The target is a DUF961 domain-containing protein: MRNIPCDLSNYTARVAEVPGVKMGKDDQGREFEVTDRQTGEKKFVASLFLKAKVRGEKGEEVRFTLDADPGEGFEEGMVVELVAPRMSPYSFKNGNGETVSGVSFAAVGLKPVGASF

Starting nanobody binder, numbered sequentially along the chain: EVQLVESGGGLVQPGRSLTLSCAASGFTSDFYTMGWYRQAPGKQRELVAAISDDDIIYADSVKGRFTISRDNAKNSIYLQMNSLRPEDTALYYCALSPILDLGRISPDNLYWGQGTQVTVSS

This is the structural model for those sequences.
Amino acid sequence: MRNIPCDLSNYTARVAEVPGVKMGKDDQGREFEVTDRQTGEKKFVASLFLKAKVRGEKGEEVRFTLDADPGEGFEEGMVVELVAPRMSPYSFKNGNGETVSGVSFAAVGLKPVGASF
Amino acid sequence: EVQLVESGGGLVQPGRSLTLSCAASGFTSDFYTMGWYRQAPGKQRELVAAISDDDIIYADSVKGRFTISRDNAKNSIYLQMNSLRPEDTALYYCALSPILDLGRISPDNLYWGQGTQVTVSS
């Protein structure tokens, strides 16, 4: 299953790295802009620090792919909300035969916490 | 074992079009990235285009001229190459990665085909 909607309302999200154009790369590290397969729009990436509101758990830095330009004005440490966040679990065996698994995260966009909602 | 079989290479005149195909087999994951790389004589191999379920990248040198597409039912990708130029002459390789995030691909996670030659010459 891919792009499973997730509810992050019980987490505070803070910008760890400001949004920038998502770059793919080749096997030699050269970078290229990533675009959405269906819309052709540039995708963006931000790193957010997520921490549960109710329990004193450690926060985690999580990388989110954003479906389009989230706008400007984001700064490190700023509290933000994810628009329609979703997750995609993955699992594969690497070249050493070890299983590598994890979760990728995406959202439609990102907005500052404030008067708008 | 992953197998990648390329086809569609050939000799064409400048300005003409060519379509490459690559079929993957032996890969057990439902989610993977595939792409096209090329290597001209005396040059390093370079990315041409890559596609996942949701995302595409193109090298700047081919944007607007080449289109990558994918048929998930056949585990196949295609490269439509329009407006071909002599500098597009290269051995074109199909590649597959189990990694879905196009920003995290590395050489250690790529499977390679044998390549198909494209020659653009008058």
């Amino acid at each position: 299953m891919r792009n499973i909607p997730c509810d992050l309302s019980n987490y505070t999200a803070r910008v760890a790295e400001v949004p920038g154009v998502k770059m793919g790369k080749d096997d030699q590290g050269r970078e290229f802009e990533v675009t959405d397969r269906q819309t052709g729009e540039k995708k963006f990436v931000a790193s957010l620090f997520l921490k549960a509101k109710v329990r004193g758990e450690k926060g985690e830095e999580v990388r989110f792919t954003l479906d389009a330009d989230p706008g400007e004005g984001f700064e490190e440490g700023m509290v933000v909300e994810l628009v329609a966040p979703r997750m995609s679990p993955y699992s594969f065996k690497n070249g050493n035969g070890e299983t590598v698994s994890g979760v990728s995260f995406a959202a439609v966009g990102l907005k500052p916490v404030g008067a708008s909602f | 074992e992953v197998q990648l079989v390329e086809s569609g290479g050939g000799l064409v005149q400048p300005g003409r079009s060519l379509t490459l195909s690559c079929a993957a087999s032996g890969f057990t994951s439902d989610f993977y990235t595939m792409g096209w790389y090329r290597q001209a004589p005396g040059k390093q191999r370079e990315l041409v285009a890559a596609i996942s379920d949701d995302d595409i990248i193109y090298a700047d040198s081919v944007k607007g001229r080449f289109t990558i597409s994918r048929d998930n039912a056949k585990n196949s990708i295609y490269l439509q190459m329009n407006s071909l130029r002599p500098e597009d002459t290269a051995l074109y390789y199909c590649a597959l990665s189990p990694i879905l995030d196009l920003g995290r691909i590395s050489p250690d996670n790529l499977y390679w085909g044998q390549g198909t030659q494209v020659t653009v010459s008058s």

All structures and effects on binding are computed predictions, not measurements.

Design 1 changes binder leucine 102 to isoleucine in CDR3 and ranks about level with the start. Leucine's backbone hydrogen bond to target Lys25 gives way to packing against target Val34, apparently an even trade. The starting sequence remains the working design.

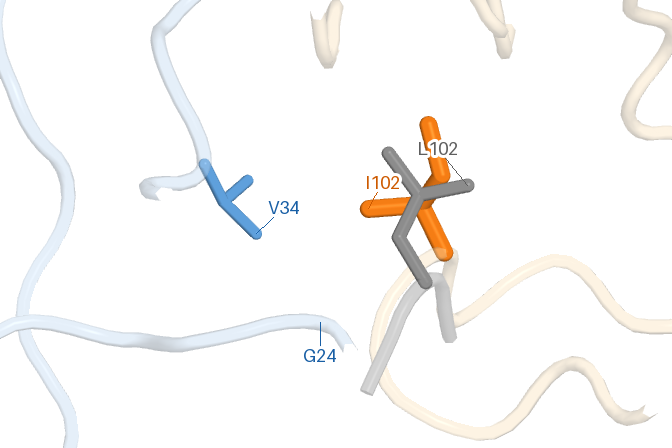
Leucine 102 to isoleucine, with the old side chain gray, the new one orange, and target Gly24 and Val34 blue. Each close-up shows one of several predicted models, with close polar atoms joined by dashes; only those that persist from model to model count as bonds in the text.

Design 2 combines isoleucine 51 to tyrosine and aspartate 54 to tyrosine in CDR2, and ranks far worse. Ile51 originally rests against target Arg37, while Asp54 forms a salt bridge with target Arg2 and hydrogen bonds with target Asn3 and the Arg37 backbone. The rings may crowd this region, but the variant cannot be placed reliably.

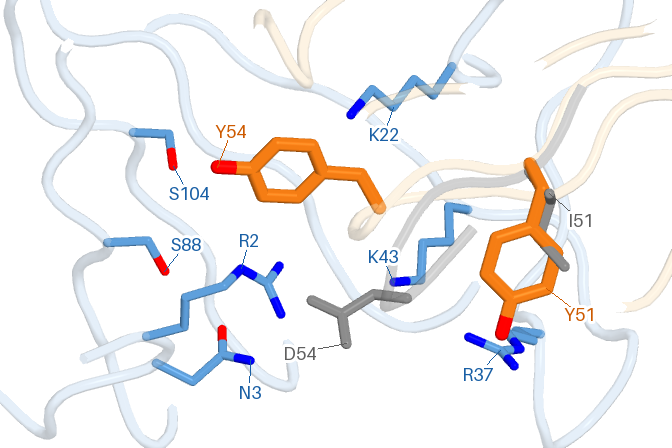
Isoleucine 51 to tyrosine and aspartate 54 to tyrosine, overlaid on the earlier pose with target Arg2, Asn3 and Arg37.

In design 3, aspartate 54 to tryptophan, glycine 103 to asparagine and arginine 104 to glutamate are together expected to hurt. Glutamate could relieve repulsion between binder Arg104 and target Arg63, but tryptophan cannot keep the salt bridge to target Arg2. Gly103 originally only grazes the target. The new binding geometry is too uncertain to assign a cause.

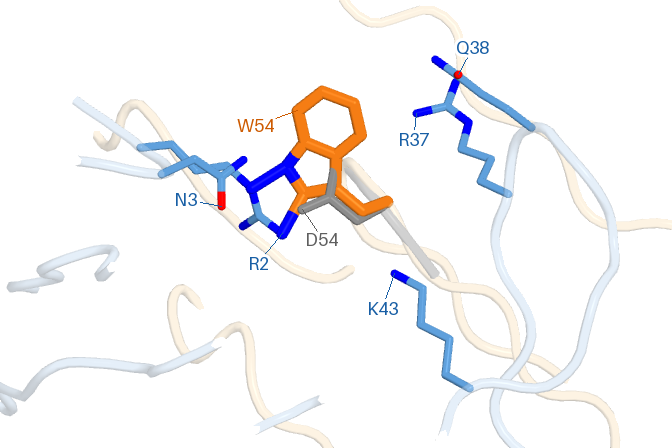
Aspartate 54 to tryptophan, with target Arg2, Asn3 and Arg37.

With isoleucine 57 to asparagine, design 4, the modelled interaction gets much weaker. In CDR2, Ile57 lies against target Gly24, Phe32 and Val34. A polar amide probably suits this nonpolar patch poorly, although no dependable structure shows its contacts.

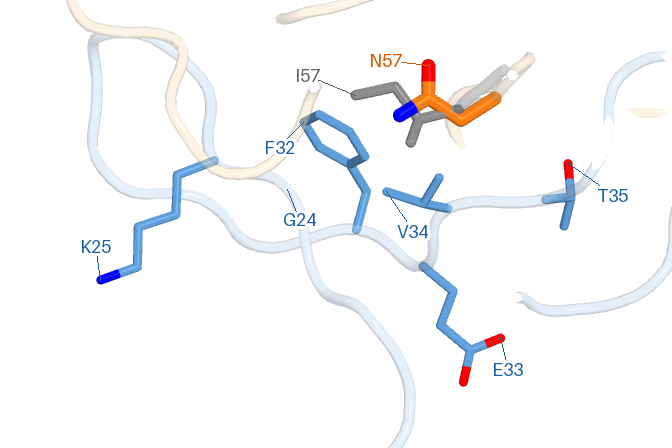
Isoleucine 57 to asparagine, with target Gly24, Phe32 and Val34.

Design 5 carries isoleucine 51 to glutamine, aspartate 53 to glutamate and aspartate 101 to glutamate, and its rank is essentially unchanged. Gln51 still lies against target Arg37. Glu53 touches target Arg2 without the former salt bridge, and Glu101 pairs with target Arg63 but no longer Lys22. The set appears tolerated but is not kept.

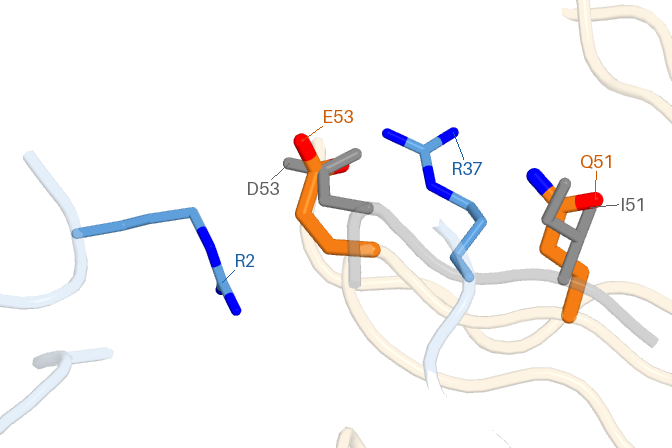
Isoleucine 51 to glutamine and aspartate 53 to glutamate, with target Arg2 and Arg37.

Design 6, phenylalanine 31 to asparagine with isoleucine 57 to tyrosine, ranks better and becomes the working design. In CDR1, Asn31 gives up most of phenylalanine's contact with target Met1 and Arg2. Tyr57 keeps contact with target Phe32, and framework Tyr37 and Trp112 now reach target Asp27. Aromatic packing may contribute, but neither replacement is tested alone.

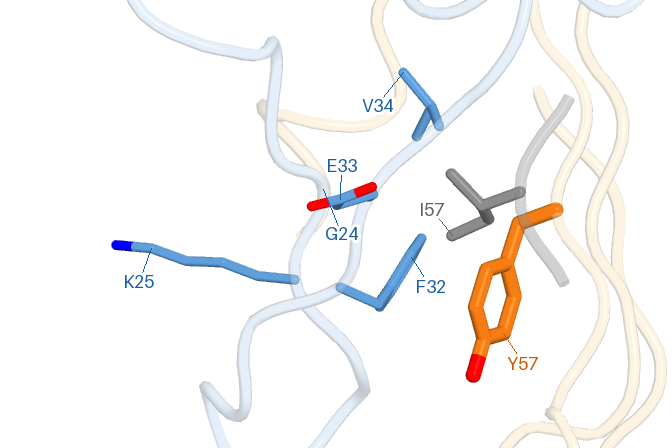
Isoleucine 57 to tyrosine, with target Gly24, Phe32 and Val34.

Design 7 introduces aspartate 54 to glutamine, leucine 100 to proline and leucine 102 to glycine, and the modelled interaction gets much stronger. Gln54 loses the salt bridge to target Arg2 but keeps the backbone bond to target Arg37, while Gly102 largely releases target Val34. Pro100 sits against target Tyr90, which leucine hardly reaches, and may stiffen CDR3. Elsewhere, binder Val2 meets target Phe92 and Asn94, and binder Gly26 forms a backbone hydrogen bond with target Gly95. All three replacements are carried forward.

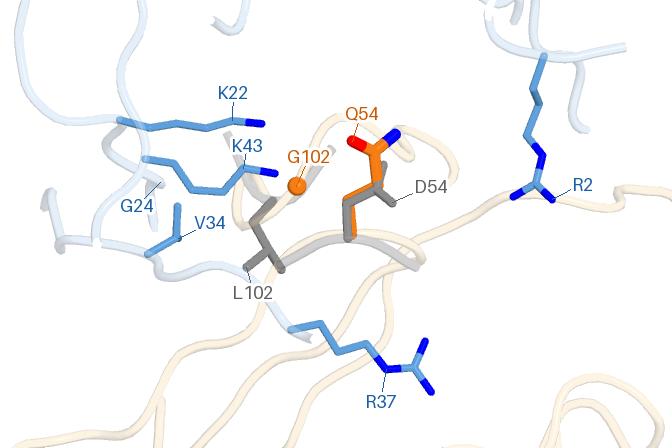
Aspartate 54 to glutamine and leucine 102 to glycine, with target Arg2, Val34 and Arg37.

Proline 98 to leucine and isoleucine 105 to leucine, both in CDR3, make design 8 rank far worse. Leu105 preserves the backbone bond to target Lys25. Leu98 retains proline's contact with target Phe92 but not Val100, and the binder's Val2 and Gly26 contacts disappear, suggesting a shift in how it sits.

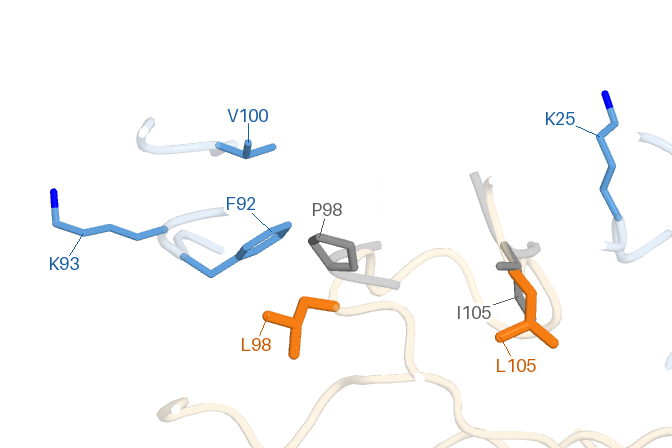
Proline 98 to leucine and isoleucine 105 to leucine, with target Lys25, Phe92 and Val100.

Design 9, glycine 26 to histidine in CDR1, is expected to hurt greatly. His26 loses the backbone bond to target Gly95 and finds no lasting substitute. Binder Val2 also disengages, and the backbone bond from binder Thr28 to target Lys93 breaks. Glycine may permit a loop shape that larger residues disfavor.

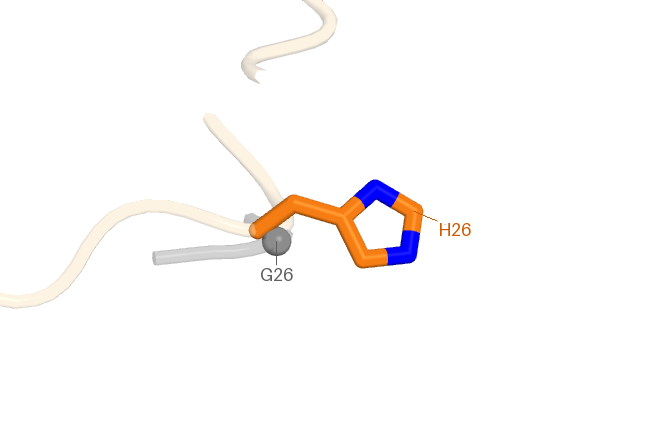
Glycine 26 to histidine, with no target residue near enough to show.

In design 10, glycine 102 to leucine strengthens the modelled interaction. The restored side chain packs against target Val34, which glycine only skims, and this hydrophobic contact seems to outweigh a lost backbone bond between binder Ile105 and target Lys25. Design 7 therefore probably gains despite its glycine. Design 10 becomes the working design.

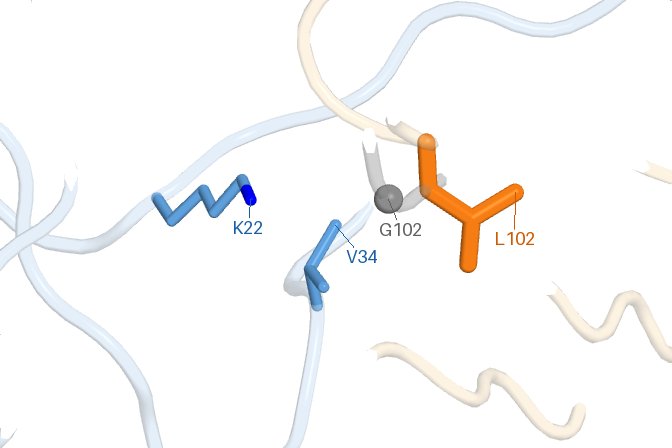
Glycine 102 to leucine, with target Lys22 and Val34.

Design 11 changes proline 98 to tryptophan and ranks much worse. The indole touches target Phe92 but loses proline's contact with target Val100, and binder Val2 and Gly26 again let go. A larger hydrophobic surface apparently cannot substitute for proline's compact, rigid ring.

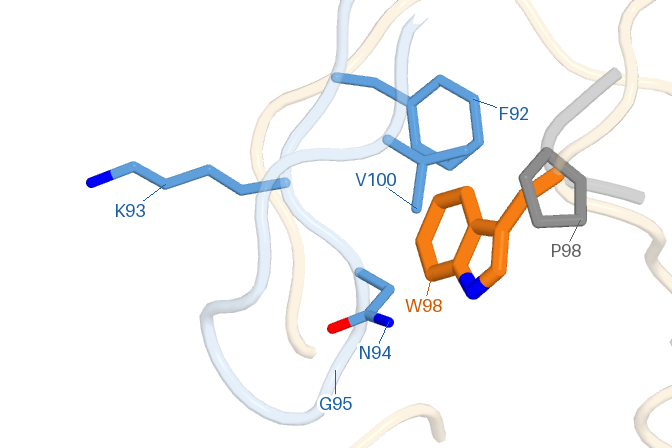
Proline 98 to tryptophan, with target Phe92, Gly95 and Val100.

Glutamine 54 to aspartate, design 12, leaves the modelled interaction about the same. The salt bridge to target Arg2 returns, but binder Asp30 and Asn31 lose their contacts with that arginine, perhaps cancelling the benefit. Either residue supports backbone hydrogen bonds to target Arg37 and Lys43. Gln54 stays.

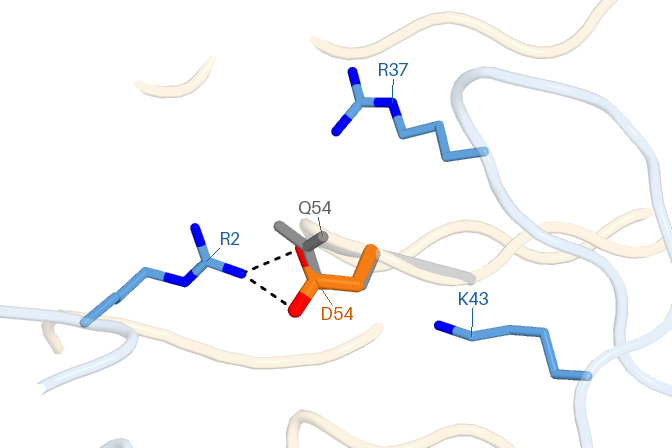
Glutamine 54 to aspartate, with target Arg2, Arg37 and Lys43.

Design 13 pairs phenylalanine 27 to glutamate with leucine 110 to arginine and ranks worse. In CDR3, Arg110 turns packing against target Asp27 into a salt bridge. In CDR1, however, Glu27 gives up most of the ring's contact with target Phe92, and the flanking backbone bonds to target Gly95 and Lys93 vanish. These losses plausibly outweigh the new charge pair.

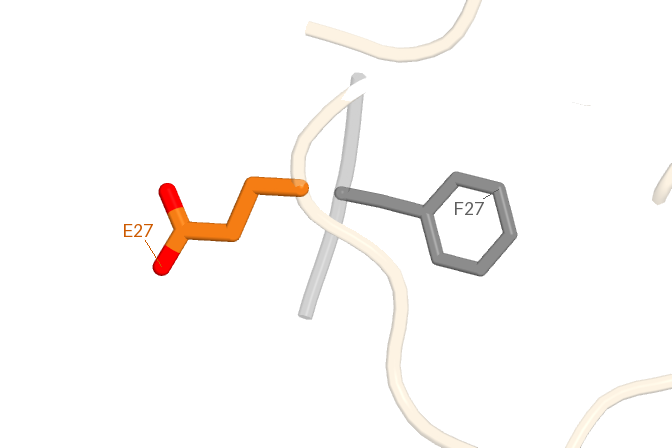
Phenylalanine 27 to glutamate, with the old binder overlaid on the new pose and no target residue near enough to show.

Design 14 combines glycine 26 to glutamine, aspartate 53 to tryptophan and aspartate 101 to glutamate, and the modelled interaction gets far weaker. Trp53 lies against target Arg2 and Asn3 without aspartate's salt bridge. Glu101 keeps target Lys22 but exchanges target Arg63 for Ser104. Gln26 loses the bond to target Gly95, and binder Val2 and Phe27 leave target Phe92. The resemblance to design 9 implicates position 26 without clearing the other replacements.

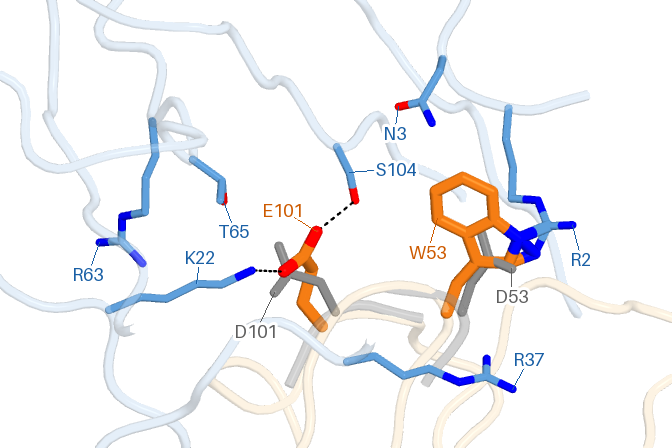
Aspartate 53 to tryptophan and aspartate 101 to glutamate, with target Arg2, Lys22, Arg63 and Ser104.

Isoleucine 99 to methionine and leucine 110 to tyrosine, design 15, are expected to hurt substantially. Tyr110 contacts target Asp27 as leucine does. Whereas Ile99 only brushes target Tyr90 and Val100, Met99 reaches target Phe92, and the binder's Val2 and Gly26 contacts are lost. Methionine may compete for space there, though its effect is not isolated.

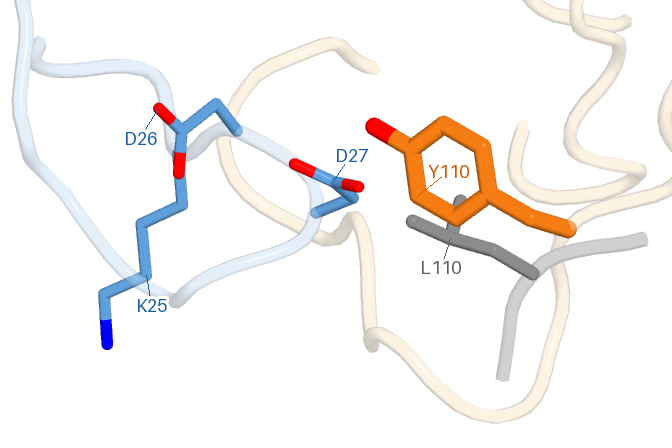
Leucine 110 to tyrosine, with target Lys25, Asp26 and Asp27.

Design 16, aspartate 55 to threonine in CDR2, ranks worse. Asp55 forms salt bridges with target Lys22 and Lys43. Threonine lies against target Val34 and Lys43 but carries no charge, which probably explains the decline. Nearby backbone hydrogen bonds from binder Ser52 and Gln54 also disappear.

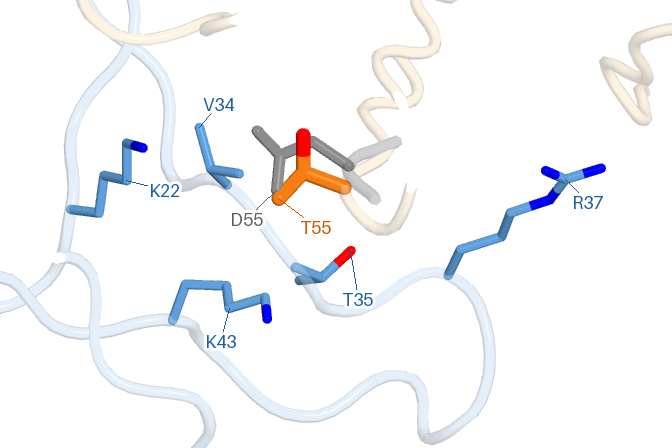
Aspartate 55 to threonine, with target Lys22, Val34 and Lys43.

In design 17, proline 98 to leucine alone weakens the modelled interaction. Leu98 keeps target Phe92 but loses Val100, binder Ile99 moves against that phenylalanine, and binder Val2 and Gly26 disengage. This echoes design 8, although the larger drop there involves another replacement and a different background.

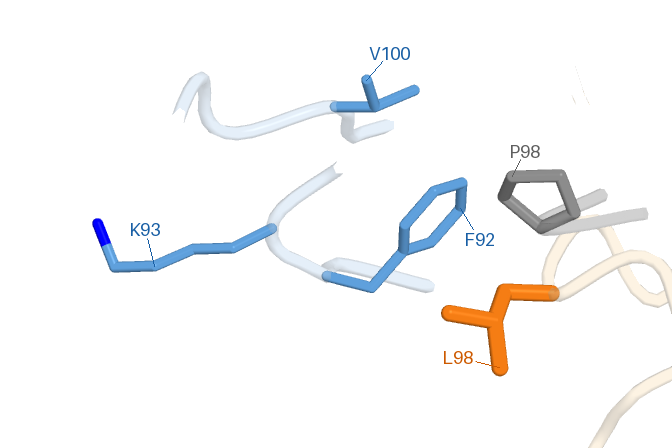
Proline 98 to leucine, with target Phe92, Lys93 and Val100.

Design 10 is the best overall and ranks far better than the start. It carries phenylalanine 31 to asparagine, aspartate 54 to glutamine, isoleucine 57 to tyrosine and leucine 100 to proline.

Its sequence is: EVQLVESGGGLVQPGRSLTLSCAASGFTSDNYTMGWYRQAPGKQRELVAAISDQDIYYADSVKGRFTISRDNAKNSIYLQMNSLRPEDTALYYCALSPIPDLGRISPDNLYWGQGTQVTVSS

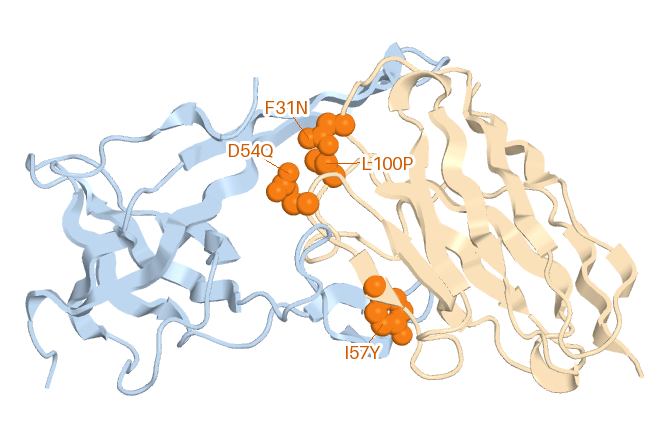
The final complex, with the target pale blue, the binder pale orange and side chains that differ from the start as orange spheres.

The predictions favor a binder that surrounds target Phe92 with nonpolar and aromatic side chains, including Val2, Phe27, Tyr32 and Pro98, while its Gly26 and Thr28 bond to the backbone of target Gly95 and Lys93. Glycine at 26 and proline at 98 outrank every alternative tried. Binder Pro100, against target Tyr90, belongs to the largest predicted gain but is never tested alone.

Elsewhere, the predictions favor a hydrophobic or aromatic residue at binder position 57 against target Phe32, an aliphatic one at 102 against target Val34, and aspartate at 55 for target Lys22 and Lys43. Binder Asp53 and Asp101 complement further positive charges, and position 54 accepts glutamine or aspartate. They disfavor asparagine at 57, loss of the charge at 55 and, less certainly, large rings at 54. Above all, they favor keeping the binder's N terminus and CDR1 seated, since every replacement set that dislodges them ranks worse, even when it adds contacts elsewhere.